The target is the ribosomal processing cysteine protease Prp from Fusobacteriota.

Target sequence: MTEITLIRQDEEIVEFYGWNHAEYGEHGSDILCAAISMILQQGAAGILEYLSIPATYSTNNETGFLRLDLKTPDEEKLEKLDMTIHSYNQIVLKNKREINAILGSMVVMLDQLKEQYPKYMKIFEEEAN

Starting nanobody sequence: QVQLQESGGGLVQAGGSLRLSCTTSGFTIRYPRGSWFRQAPGEEREFVGAIYWKEGQTDYADSVEGRFTISRDNAKNTFYLQMNSLKTEDTAVYYCARSGPVIIDDETYSVYAVWGQGTQVTVSS

The two are predicted to dock like this:
Amino acid sequence: MTEITLIRQDEEIVEFYGWNHAEYGEHGSDILCAAISMILQQGAAGILEYLSIPATYSTNNETGFLRLDLKTPDEEKLEKLDMTIHSYNQIVLKNKREINAILGSMVVMLDQLKEQYPKYMKIFEEEAN
Amino acid sequence: QVQLQESGGGLVQAGGSLRLSCTTSGFTIRYPRGSWFRQAPGEEREFVGAIYWKEGQTDYADSVEGRFTISRDNAKNTFYLQMNSLKTEDTAVYYCARSGPVIIDDETYSVYAVWGQGTQVTVSS
């Protein structure tokens, strides 16, 4: 079972994460997990590499966890980058249309996989505070 | 390969102005930020300011805020440090850099940093 959560603020995705853990001995489930992993990684790489936004990226290979978080990082972390909170927020704001396009495309592909494999994945949607 | 060339350093009287240039050659997609650092003799290198190339967003160290301005010229692949109201404390070797900052698992680091050779700025009283 793969579980994906999309966190929205004002209907825009500001964070997503998933647990994409392959079950033992299931050959077909390995292919689905690889497909889901690539879709999530393309969403993250679109933000981090293509748009070059220093959003927070977290992974755990043992649990199949992947998280991208566009919400404002702690000021201490931004200070280590010689970046202010204001500058981070302005960079995200100025790229809002492109962010929404990248993550919207990611969701389209996730929804199509969920329709094909409803017993093997769930997508949750939550509102940010 | 990305390479940087600084220019515009020199000697200036306190209260004066000077403009440094940093010209970038090579492919820069992985270096979204242009930065200026400086190092006075016997001191550690310190951050002066930065500009994000696509967005034009800038950040400055407290010691130079209001006196220094960073801008860029996309046509020339160049970014600038305009230094106004110079003080003797601004005397240093100034370095430009291009970088791609990232945050991974609550750790932070600059991943794709390239540095210029440095240019001397001397502010006399």

All structures are computed rather than measured, as is each verdict on whether a mutation strengthens, weakens or maintains binding.

The starting nanobody serves as the template, the best design so far, and receives E55R and I103L. In CDR2, Glu55 rests against the target's Ile91 and Lys94, hydrogen-bonds to Asn95 and has a backbone hydrogen bond to Lys94. In CDR3, Ile103 contacts the target's Thr56, Pro73 and Leu81 and pairs backbones with Tyr57. Predicted affinity decreases sharply, and the template is unchanged. The variant cannot be placed reliably on the target, and the two effects cannot be separated.

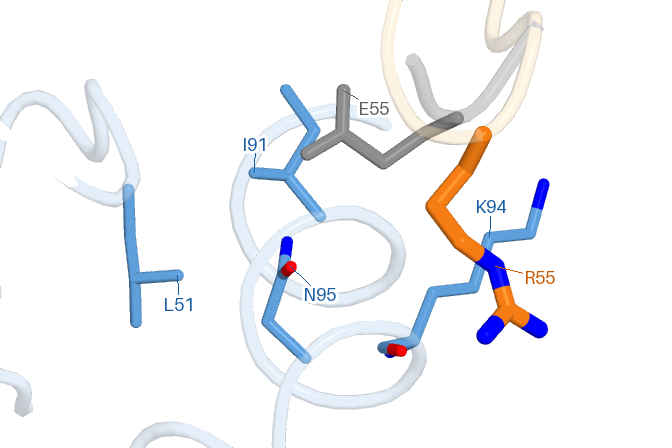
E55R laid onto the template's pose, with the old side chain gray, the new one orange and the target's Ile91, Lys94 and Asn95 blue. Only one of the repeated predictions is pictured each time, with dashes for its possible hydrogen bonds; a bond that most other predictions lack is treated as absent in the text.

Y52N changes a CDR2 tyrosine that lies against the target's Met83 and Ile91. The variant ranks lower and is dropped. No dependable pose emerges, but a small, polar asparagine would probably cover these hydrophobic side chains less well than an aromatic ring.

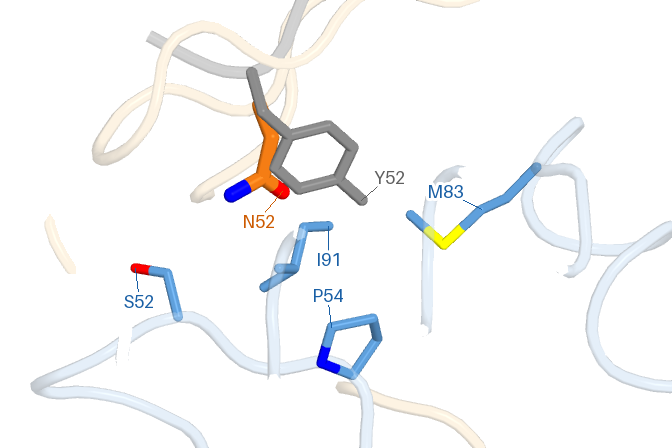
Y52N beside the target's Pro54, Met83 and Ile91.

E55L and I103Y together replace the glutamate at the target's Ile91, Lys94 and Asn95 and the isoleucine at its Thr56, Pro73 and Leu81. The calculation strongly disfavors the pair, and neither is kept. Leucine lacks glutamate's polar tip and tyrosine may be too bulky, but without a trustworthy pose both explanations are conjecture.

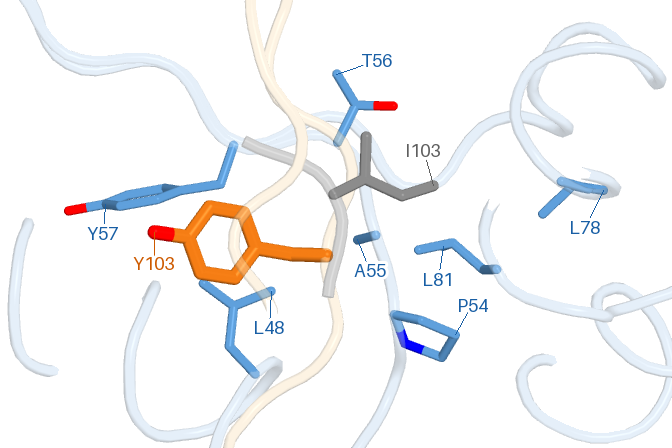
I103Y among target residues including Thr56, Tyr57 and Leu81.

Y52W is combined with T108P. The binder's Tyr52 touches the target's Met83 and Ile91, while Thr108 in CDR3 touches the target's Lys77 and Leu81. The predicted effect is positive, and this variant becomes the template. Both new residues keep those partners, with Trp52 adding the target's Pro54 and Pro108 its Lys80, although the binder's Asp59 stops packing against Thr84. The larger ring may bury more hydrophobic surface, and proline may steady CDR3, but neither mutation can be credited alone.

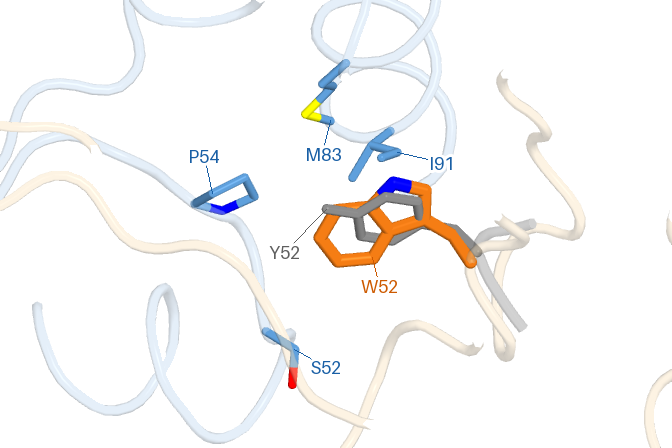
Y52W with the target's Pro54, Met83 and Ile91.

E55D shortens the binder's acidic side chain at the target helix bearing Ile91, Lys94 and Asn95. The mutation is computed to be unfavorable and is set aside. Asp55 touches only Lys94, and the hydrogen bonds are gone. Since the charge is the same, glutamate's reach seems to matter.

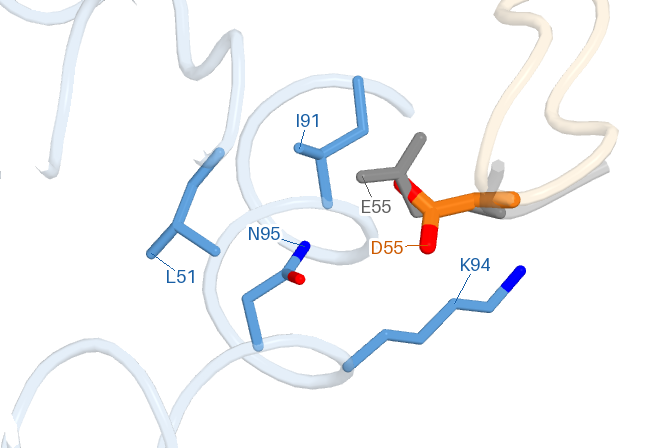
E55D near the target's Ile91, Lys94 and Asn95.

E55L, now alone, puts a hydrophobic residue where glutamate meets that helix. It ranks far lower, so Glu55 stays. Leucine still contacts the target's Ile91 and Lys94 but forms no hydrogen bonds to the helix. The neighboring binder residue Lys54 also loses its hydrogen bond to Asn95 and its salt bridge with Glu98. Glu55 appears to support a polar network that packing cannot replace.

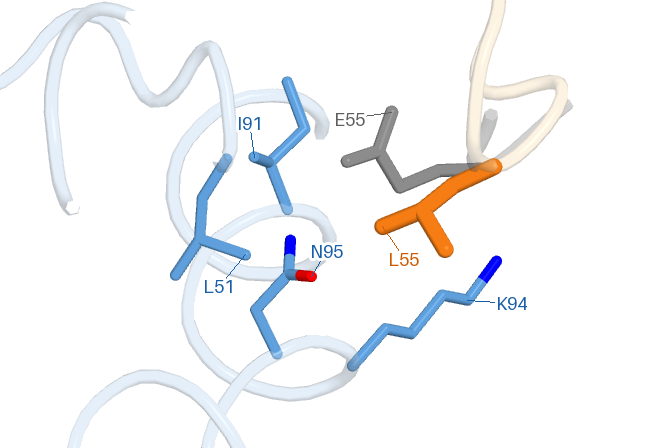
E55L facing the target's Ile91, Lys94 and Asn95.

V102Y enlarges a CDR3 valine that only grazes the target's Leu81. Predicted affinity increases, and the mutation joins the template. Tyr102 lies against the target's Pro54, Leu81 and Met83, while the binder's Asp59 loses contact with Met83. The ring probably fills hydrophobic space beyond valine's reach.

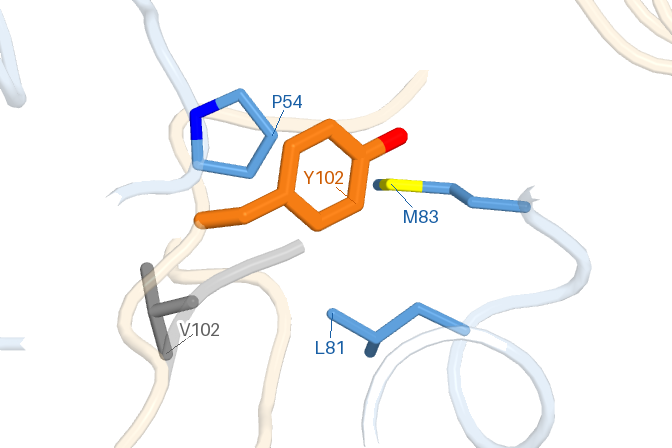
V102Y with the target's Pro54, Leu81 and Met83.

G100K adds a side chain at a CDR3 position that has no consistent target contact. It is favored by the calculation and carried forward. Lys100 packs against and hydrogen-bonds to the target's Glu49 and Ser52, and forms a salt bridge with Glu49.

Its binder neighbors also adjust: Pro101 trades the target's Glu49 for Pro54 and Leu81, and Tyr102 gains a hydrogen bond to Glu49. The binder's Arg33 and Gln57 lose hydrogen bonds to Asp82 and Lys94, respectively. The benefit could come from the new contacts or from restraining the loop by removing a flexible glycine.

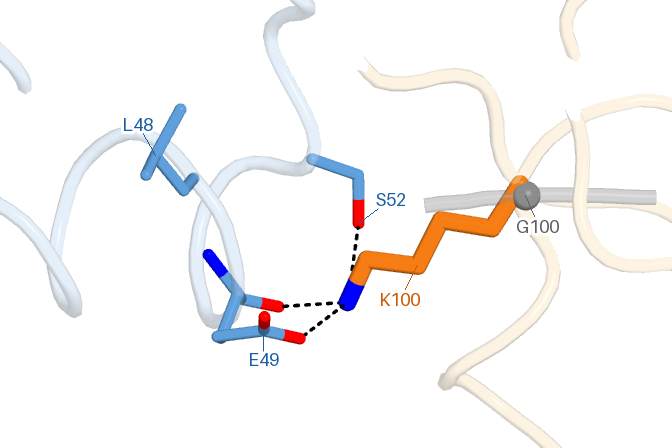
G100K beside the target's Leu48, Glu49 and Ser52.

I104V trims a CDR3 isoleucine that leans on the target's Tyr57. The variant ranks about level with the template, which is retained. Val104 only brushes Tyr57, suggesting that close packing here contributes little.

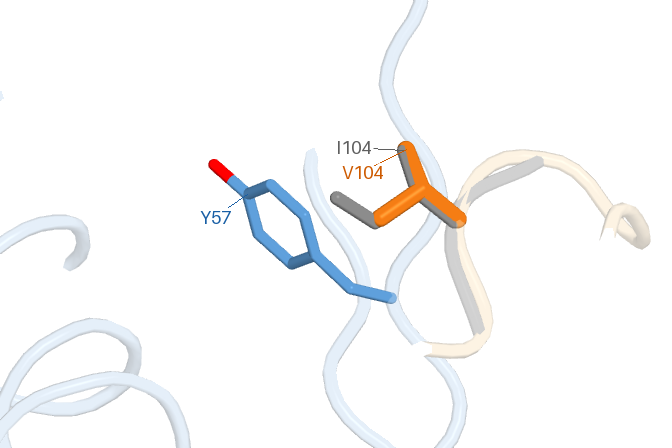
I104V next to the target's Tyr57.

K100T replaces the binder lysine that engages the target's Glu49 and Ser52. Predicted affinity is essentially unchanged, and Lys100 remains in the template. Thr100 makes only marginal contact with Ser52, so the salt bridge looks dispensable. An effect on loop shape from replacing glycine would better fit both lysine and threonine.

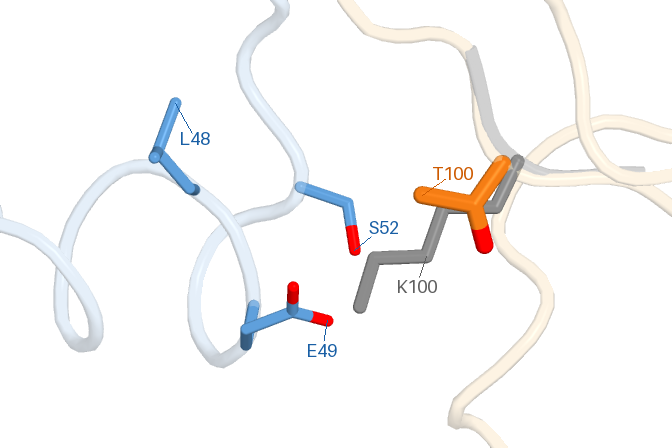
K100T with the target's Leu48, Glu49 and Ser52.

I104L moves the branch point of the binder side chain resting on the target's Tyr57. The predicted effect is strongly negative, and isoleucine is kept. Leu104 touches the target's Ala45, Leu48, Glu49 and Tyr57, with a backbone hydrogen bond to Glu49. However, the nanobody shifts: its Trp52 leaves Pro54, and its Lys100 no longer packs against Glu49 and Ser52. Isoleucine and valine both branch next to the backbone, which may maintain a loop shape that matters more than extra local contacts.

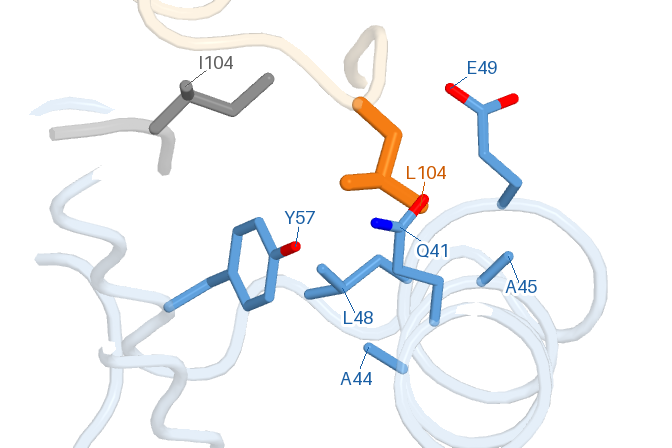
I104L with the template laid onto the new pose, near the target's Ala45, Leu48, Glu49 and Tyr57.

D105H and P108Y alter CDR3 together. The binder's Asp105 pairs backbones with the target's Tyr57 and hydrogen-bonds to the backbone of Thr59, while Pro108 sits against the target's Lys77, Lys80 and Leu81. The combination is computed to be highly unfavorable and is discarded. Neither new residue holds a stable contact, and the binder's Pro32, Trp52 and Lys100 lose packing too, despite some gains elsewhere. Either mutation might loosen the loop's grip.

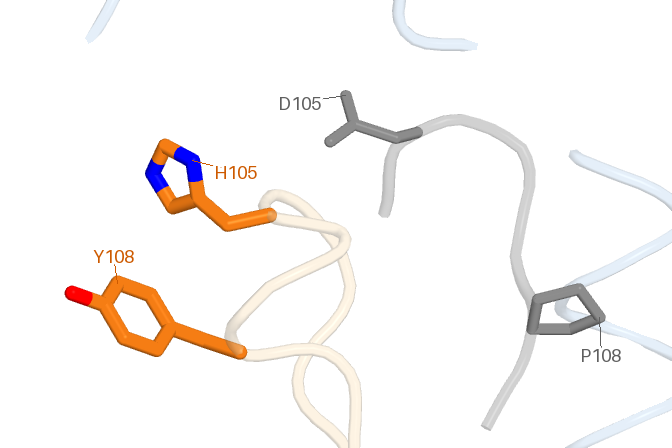
P108Y and D105H with the template laid onto the new pose and no target residue near enough to draw.

I104P places proline at the binder position that packs against the target's Tyr57. This variant ranks far below the template and is not adopted. Pro104 has no persistent contact, the pose moves, and the binder's Trp52 and Lys100 lose packing against Pro54 and Glu49, respectively. Proline's constrained backbone probably distorts the stretch of CDR3 that pairs with the target strand.

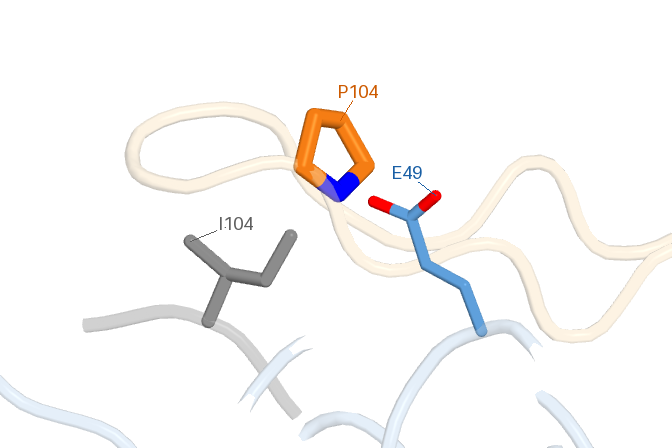
I104P with the template laid onto the new pose, showing the target's Glu49.

D106A removes the CDR3 carboxylate that forms a salt bridge with the target's Lys77. Predicted affinity decreases steeply, so Asp106 stays. Ala106 makes no lasting contact, and the nanobody repositions, losing interactions at its Pro32, Trp52 and Lys100 while picking up others. The charge pair likely helps anchor the loop.

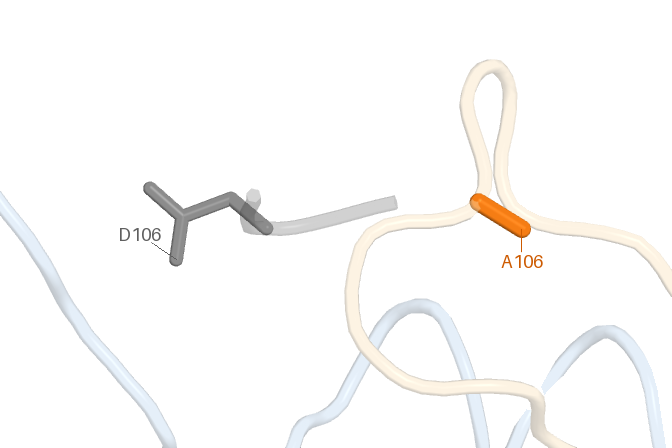
D106A with the template laid onto the new pose and no target residue within drawing range.

D59R reverses the charge of a CDR2 aspartate that touches the target's Met83 and hydrogen-bonds to Thr84 and Ser87. It is heavily disfavored by the calculation, and the template stands. There is no reliable pose to inspect, but a long, positive arginine is unlikely to substitute for a compact hydrogen-bond acceptor.

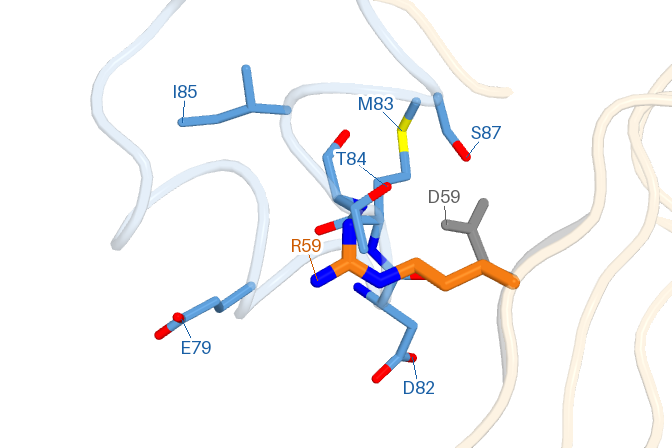
D59R laid onto the template's pose, near the target's Met83, Thr84 and Ser87.

The best design overall carries Y52W, G100K, V102Y and T108P. It ranks far higher than the start, and its interface is predicted with confidence.

Final sequence: QVQLQESGGGLVQAGGSLRLSCTTSGFTIRYPRGSWFRQAPGEEREFVGAIWWKEGQTDYADSVEGRFTISRDNAKNTFYLQMNSLKTEDTAVYYCARSKPYIIDDEPYSVYAVWGQGTQVTVSS

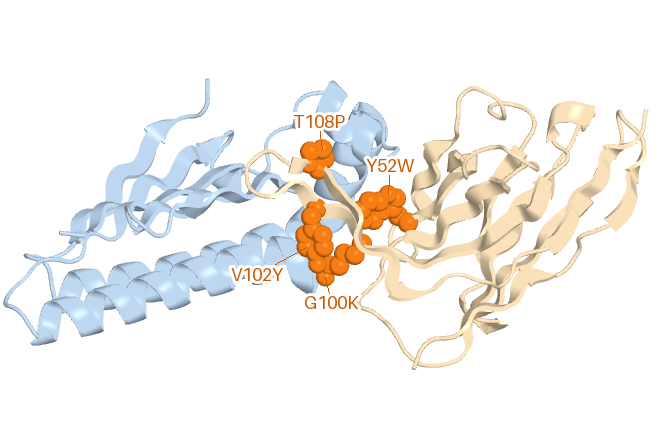
The final complex, with the target pale blue, the binder pale orange and side chains that differ from the start as orange spheres.

Against this target, the predictions favor a binder that covers the hydrophobic surface of Pro54, Leu81, Met83 and Ile91 and surrounds it with well-fitted polar contacts. In CDR2, that means an aromatic residue at 52, glutamate at 55 to reach the target's Lys94 and Asn95, and aspartate at 59 for its Thr84 and Ser87.

In CDR3, they favor lysine or threonine at 100, tyrosine at 102, isoleucine or valine at 104, and aspartate at 106 opposite the target's Lys77. The binder's Ile103 and Asp105 pair with the target strand at Tyr57, and its Pro108 rests on the nearby helix, though these positions are varied only in double mutants. Trp52 and Pro108 are supported as a pair.

The changes to avoid are a small polar residue at 52, a shorter or hydrophobic one at 55, charge reversal at 59, leucine or proline at 104, and loss of the acid at 106. Added contacts at one position are not expected to help if they displace the rest of the interface.